# Design review: a helical minibinder against the mRNA interferase RelE/StbE

Target, RelE/StbE from the Terrabacteria group: MAKFKLEYIDENARKEFDNLDGSTKAIVRKSYRKLEYRADEIGKQLSGKLHECKEIKLRHIGIRIIFHIVHGLVQIVQIITINKREDKKVFEIAED

Starting binder, 84 residues: SYMAKQVRKYKKLKKAVEKRIAKLKKTLEKMKKKYGKDDPRTKKFEKKYDKIKDDLQDAVSDFLMALMDLFLDNPEYQPLMDQQ

The two are predicted to dock like this:
């Protein structure tokens, strides 16, 4: 059924999720479920320094999720950052 | 059914978007060869290309995300997503 296994790329990414309020967490968890099935089809490919990353936008709550797909025997989605769309620091964090 | 119709709409949209992006990419590559990647004409088109690509990919992703909300609530429709 699910094609992808999710993980956080680092502790900072995990903390960004943990710090969301409960209603935002629920929406993000539902997005994680969608990524488990269709991460290769969901989101848009980023360009420039982030060209190996994808993003999904949760427009009604202003949240952006940046992730990377690691292709191997197991397909892995690495969650890189979860942050407000207006925050330019989201892209700066992912570049590292 | 409603779900089958939505899946077909998604696949049609995705294919159309991929085709348009590929066409614009070919144009950009021709400009890079003719004028160079740093020429102002090339850079202006590249910015336009990036914007159009982002908007089109967002539209496809938004459609799929909404469709997957229905799929997650109604898992019996999962085979429709896998049809070719």
């Amino acid at each position: 059924m699910a094609k992808f296994k999710l993980e956080y790329i680092d502790e900072n990414a995990r903390k960004e999720f943990d710090n969301l309020d409960g209603s935002t967490k629920a929406i993000v968890r539902k997005s994680y479920r969608k990524l488990e099935y269709r991460a290769d089809e969901i989101g848009k490919q980023l360009s420039g320094k982030l060209h190996e990353c994808k993003e999904i936008k949760l427009r009604h709550i202003g949240i952006r999720i940046i992730f990377h797909i690691v292709h191997g025997l197991v397909q892995i989605v690495q969650i890189i950052t979860i942050n407000k769309r207006e925050d330019k620091k989201v892209f700066e964090i992912a570049e590292d | 059914s409603y779900m089958a119709k939505q899946v077909r709409k998604y696949k049609k949209l995705k294919k159309a978007v991929e085709k348009r992006i590929a066409k614009l990419k070919k144009t950009l590559e021709k400009m890079k060869k003719k004028y160079g990647k740093d020429d102002p004409r090339t850079k202006k088109f590249e910015k336009k290309y990036d914007k159009i690509k982002d908007d089109l990919q967002d539209a496809v992703s938004d459609f799929l995300m909404a469709l997957m909300d229905l799929f997650l609530d109604n898992p019996e429709y999962q085979p429709l997503m896998d049809q070719q």

The site is largely basic. A helical face of the target carries Lys30, Arg33, Lys34, Tyr37, Arg38 and Glu41, beside its Ile42 to Gln45 loop and a strand leading through Lys57 to Arg59. The binder lays helix 2 across this surface, with support from helices 1 and 3. Below, target residues are marked as such, and all others belong to the binder.

All structures and binding outcomes here are computed, not measured.

## Helix 2 and the basic surface

The first step pairs D54F with L72Y. Asp54 forms a salt bridge with target Lys44, and Leu72 rests against target Lys30, Arg33, Lys34 and Tyr37. The binder bearing both is predicted to underperform the start. Phe54 touches target Gln45 instead, and Tyr72 keeps only target Lys30 and Arg33. Thinner packing may be responsible, though the substitutions are not separated.

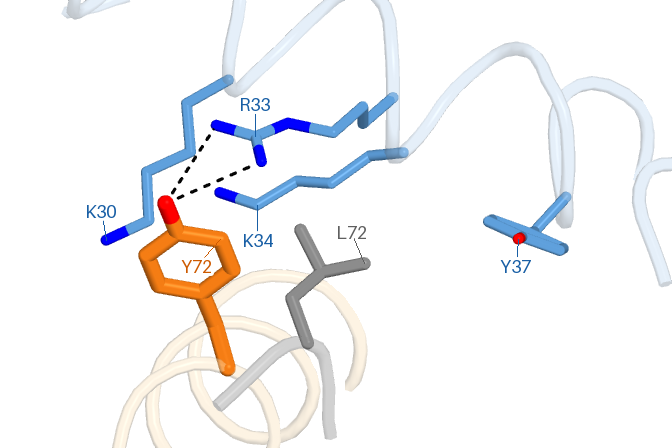
L72Y beside target Lys30, Arg33, Lys34 and Tyr37, with the old side chain gray, the new one orange and target residues blue. Dashes in these pictures mark polar contacts in a single prediction; the discussion ignores those that don't recur across predictions.

D58R and D62Q replace Asp58, which pairs with target Lys44, Lys57 and Arg59, and Asp62, which shares that arginine. Predicted binding trails that of the start. Arg58 sits near the like charge of target Lys44, and Gln62 finds no steady partner, so attraction has probably given way to repulsion.

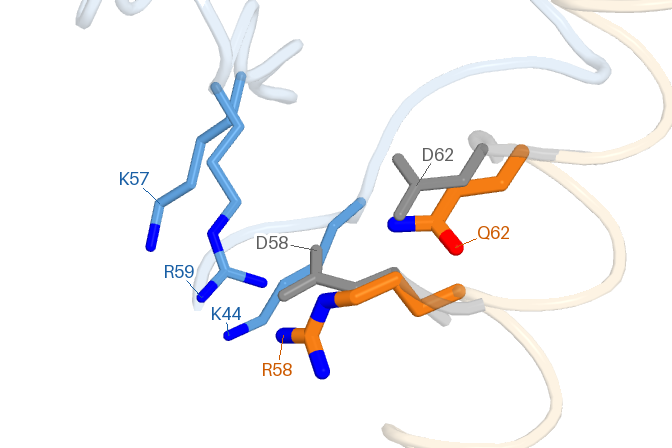
D58R and D62Q with target Lys44, Lys57 and Arg59.

K14G and D69Y change Lys14 on helix 1, salt-bridged to target Glu41, and Asp69, bridged to target Lys30 and Lys34. In the model, they make for a far worse binder. No reliable pose emerges. Lost charge pairs and the tendency of glycine to loosen helices could both contribute.

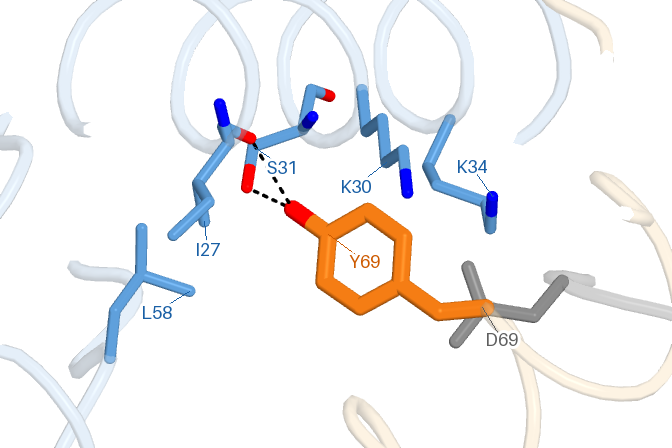
D69Y among target Ile27, Lys30, Ser31, Lys34 and Leu58.

## The rim of the interface

Q78H alters a helix 3 glutamine that touches target Met1. After this substitution, the binder likely binds as before, and the start is retained. His78 has no stable contact, which suggests that touching target Met1 is worth little.

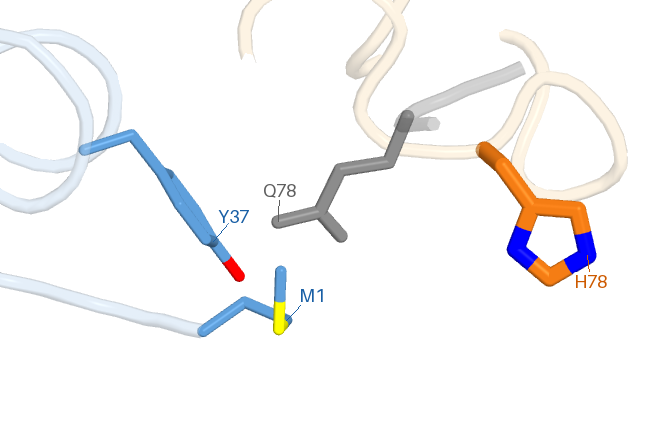
Q78H with target Met1 and Tyr37.

L72M replaces the leucine lying along the target helix from Lys30 to Tyr37. If tested, it should come out level with the start, so leucine stays. Met72 reaches only target Lys30 and Lys34, but a flexible hydrophobic side chain apparently suffices here.

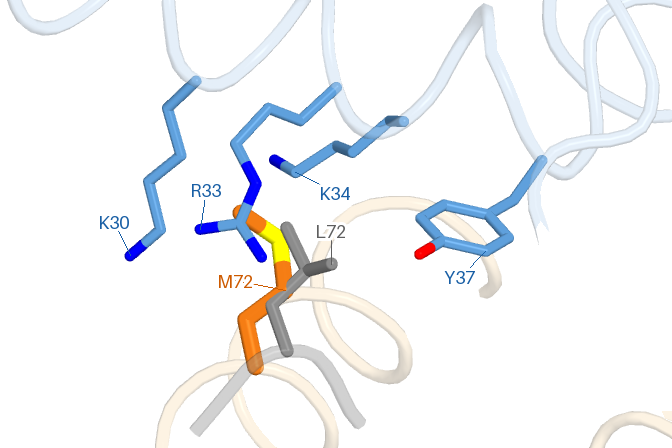
L72M against target Lys30, Arg33, Lys34 and Tyr37.

D54N neutralizes the aspartate paired with target Lys44. The binder bearing it is predicted to perform like the start, and it is not adopted. Asn54 still leans on that lysine without the salt bridge, implying that this charge pair is dispensable.

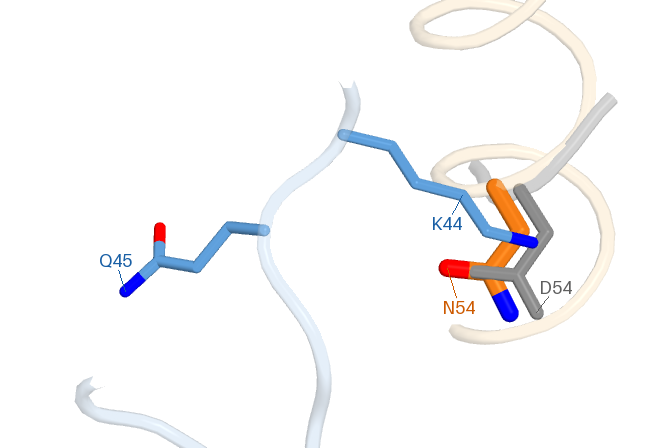
D54N near target Lys44 and Gln45.

K14F and Q78F put aromatic rings in place of the partners of target Glu41 and Met1, respectively. Computed binding falls short of the start's. Neither phenylalanine settles against the target. Since Q78H gives up target Met1 harmlessly, the lost Lys14 salt bridge is a plausible cause, but nothing isolates it.

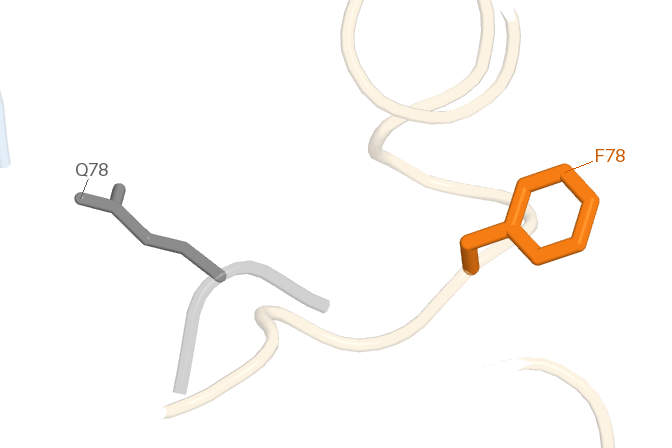
Q78F, with the old binder laid onto the new pose and no target residue close enough to draw.

## The center of helix 2

D58Y replaces the aspartate held among target Lys44, Lys57 and Arg59. It makes for a better predicted binder and becomes the best design so far. Tyr58 lies against target Lys44, Ile56 and Lys57 and hydrogen bonds to target Glu55. Lysines have long nonpolar stems, and covering them while adding a hydrogen bond seems to outweigh the former salt bridges.

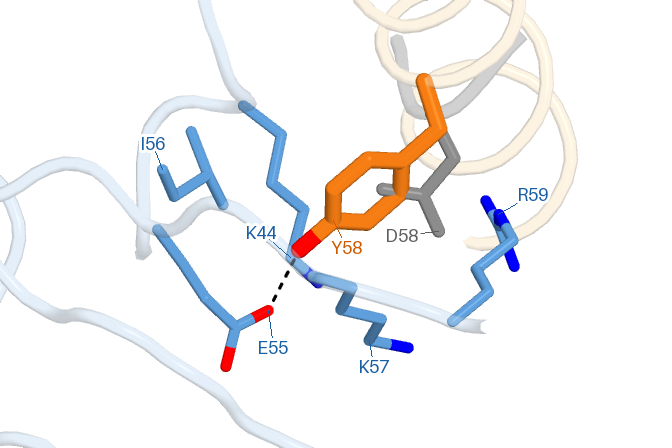
D58Y with target Lys44, Glu55, Ile56, Lys57 and Arg59.

On the Tyr58 design, D62P replaces the aspartate bridged to target Arg59. Afterward, the binder is expected to bind far more loosely. Pro62 holds no contact, and Asp54 and Gln57 both let go of target Lys44. Proline lacks a backbone amide hydrogen, so it probably distorts helix 2 as well as removing the charge.

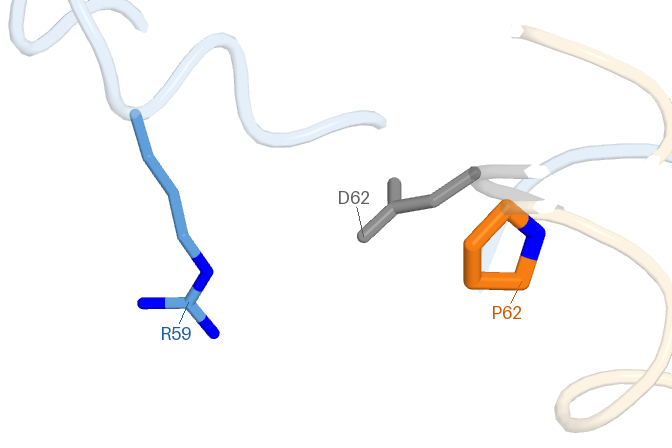
D62P beside target Arg59.

Y58Q exchanges the ring on the target's loop and strand for an amide, while L64A shortens a leucine now touching target Arg38 and Glu41. If tested, the pair should come out far behind the best design so far. Gln58 merely grazes target Lys44, Lys57 and Arg59, and Ala64 hardly reaches target Glu41 and Ile42. Less buried surface at both positions is the likely reason.

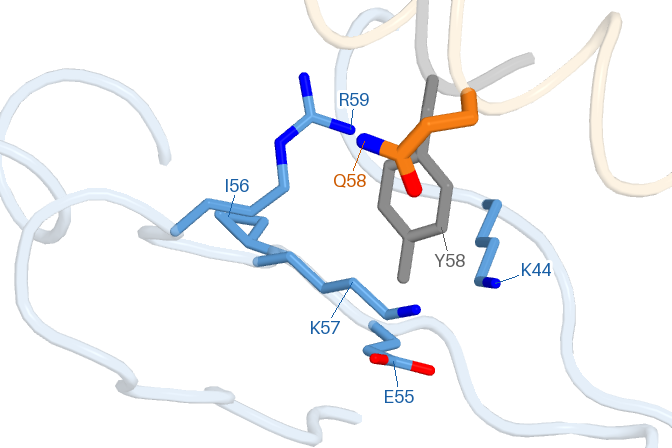
Y58Q with target Lys44, Glu55, Ile56, Lys57 and Arg59.

D69L puts a similarly sized hydrocarbon where aspartate bridges target Lys30 and Lys34. This binder is predicted to underperform the best design so far by a wide margin. It cannot be placed on the target with confidence, echoing the variant containing D69Y. With only one substitution made, the acid looks like an anchor.

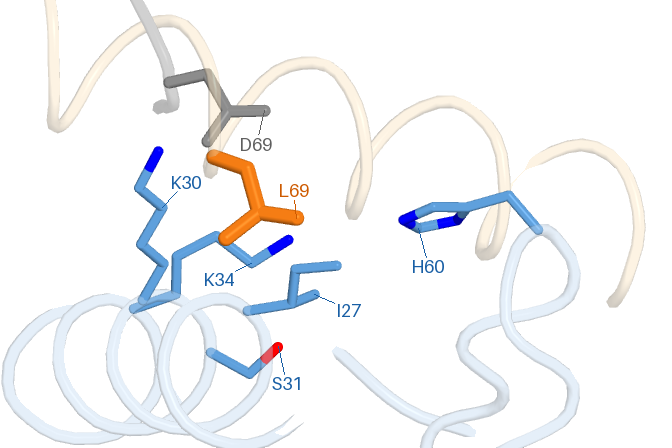
D69L among target Ile27, Lys30, Ser31, Lys34 and His60.

S61N and D62W enlarge Ser61, hydrogen bonded to the backbone of target Gly43, and Asp62, the partner of target Arg59. Modelled binding lags far behind that of the best design so far. Asn61 keeps the hydrogen bond, but Trp62 has no steady contact, and Tyr10 and Lys14 lose their bonds to target Glu41. Added bulk may shift the binder, compounding the missing salt bridge.

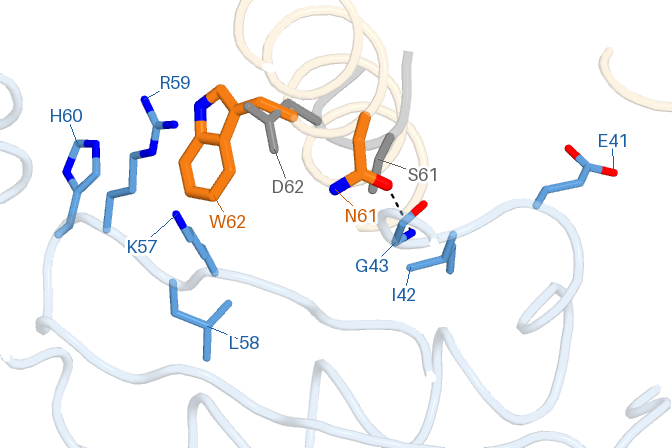
S61N and D62W near target Glu41 to Gly43 and Lys57 to His60.

M68D places an acid where methionine nestles among target Lys34, Tyr37 and Arg38. It makes for a much worse binder in the prediction, with no trustworthy pose. Despite the nearby positive charges, this patch presumably needs a nonpolar partner for its aromatic ring and side-chain stems.

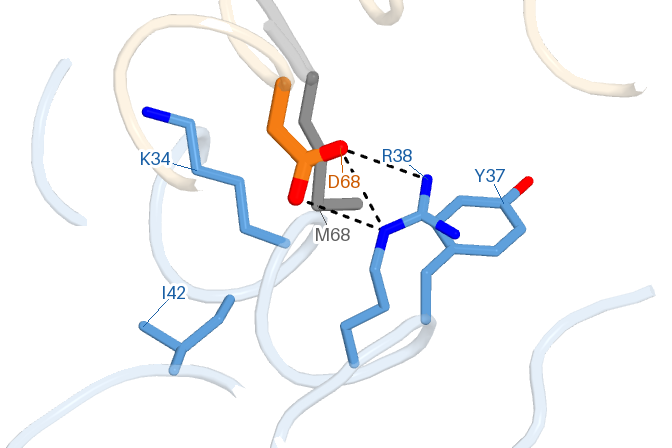
M68D with target Lys34, Tyr37, Arg38 and Ile42.

## Around target Tyr37 and the supporting helices

Q78M changes a glutamine that has no steady target contact in the Tyr58 design. After it, the binder is predicted to bind tighter, and Met78 is carried forward. The methionine settles on target Tyr37, while Met81 packs against target Arg38 and Asp82 forms a salt bridge with it. A pliable hydrophobic side chain seems to seat helix 3, making a contact that histidine and phenylalanine miss in the starting background.

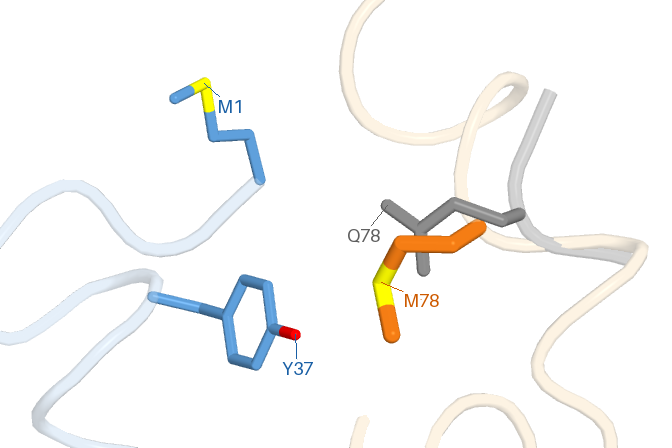
Q78M with target Met1 and Tyr37.

N74H alters a residue in the loop before helix 3 that has no regular target partner. If tested, it should finish level with the best design so far, and it is not kept. His74 is equally unengaged, which probably explains the indifference.

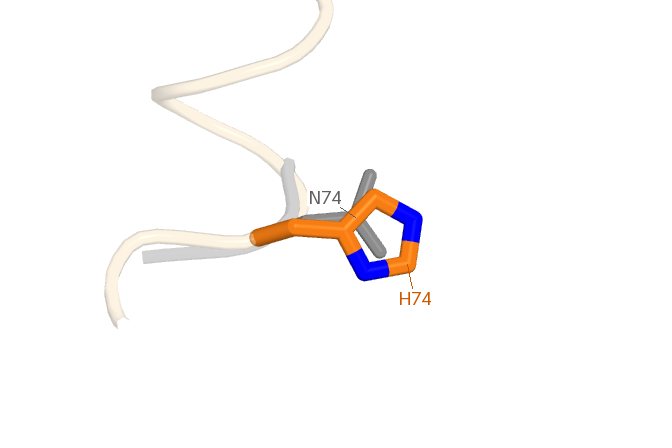
N74H, with no target residue close enough to draw.

Y58E and L72P replace the tyrosine contacting target Lys44, Glu55 and Lys57 and the leucine on the target helix. The binder bearing both is predicted to fare far worse than the best design so far. Glu58 forms salt bridges with target Lys57 and Arg59, but Pro72 loses the leucine's contacts. Both the missing ring and a disrupted end of helix 2 may count.

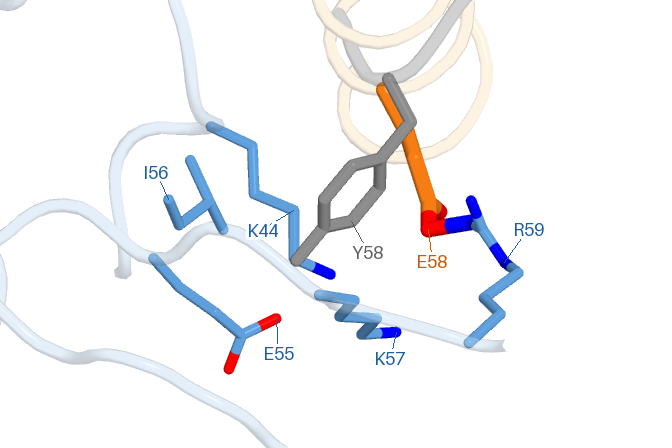
Y58E with target Lys44, Glu55, Ile56, Lys57 and Arg59.

D73Y replaces a helix 2 aspartate that only brushes target Lys30. Predicted binding trails that of the best design so far. Tyr73 makes no lasting contact. The contacts explain little, although longer-range attraction to the basic target may be reduced.

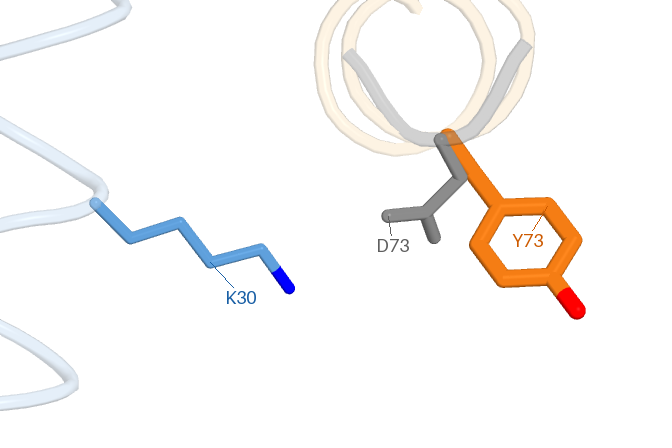
D73Y near target Lys30.

V17S in helix 1 and F71L in helix 2 change residues without steady target contacts. Together they make for a better predicted binder, and both are kept. Neither new side chain engages the target, though Met65 gains target Ser31 and Leu72 leaves target Lys34. The helices may settle differently, but the contacts do not explain the gain, and neither substitution can be credited alone.

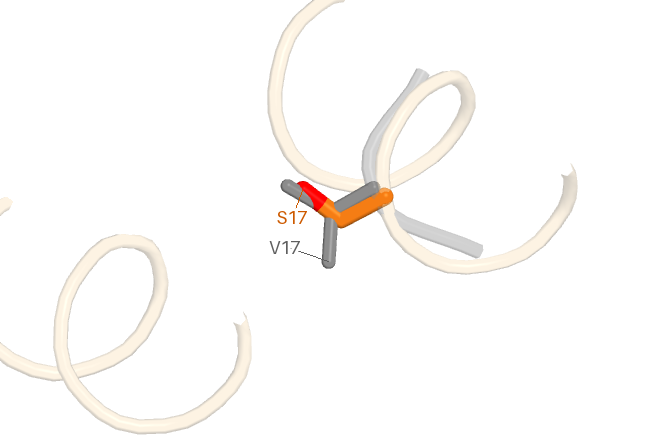
V17S, with no target residue close enough to draw.

## The whole interface

The best design overall carries V17S, D58Y, F71L and Q78M. It is predicted to be far better than the start, with a confidently modelled interface.

Final sequence: SYMAKQVRKYKKLKKASEKRIAKLKKTLEKMKKKYGKDDPRTKKFEKKYDKIKDDLQYAVSDFLMALMDLLLDNPEYMPLMDQQ

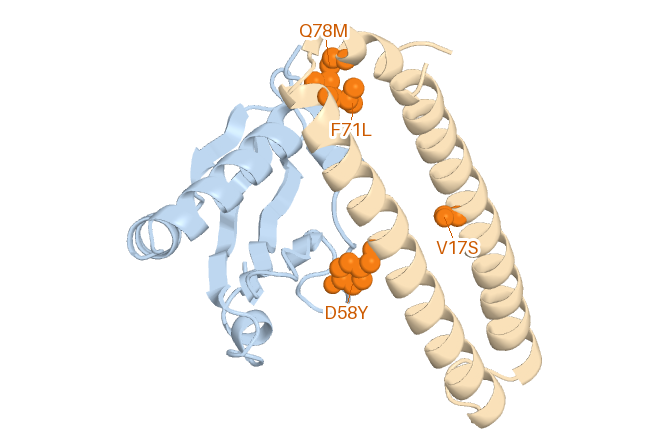
The final complex, with the target pale blue, the binder pale orange and side chains that differ from the start as orange spheres.

The predictions favor an unbroken helix 2 that combines selected acids with nonpolar packing. They prefer an acid at 69 for target Lys30 and Lys34, and probably at 62 for target Arg59, whereas the charge at 54 is optional. They favor tyrosine at 58 against the target's loop and strand, and flexible hydrophobic side chains at 68, 72 and 78 around target Tyr37. Lys14, a small Ser61 and Leu64 look worth keeping, though that evidence comes only from paired substitutions.

The same predictions argue against proline in helix 2, positive charge at 58, hydrophobic replacements at 69 and an acid at 68. This basic target appears to reward covering its side-chain stems as well as pairing with its charges.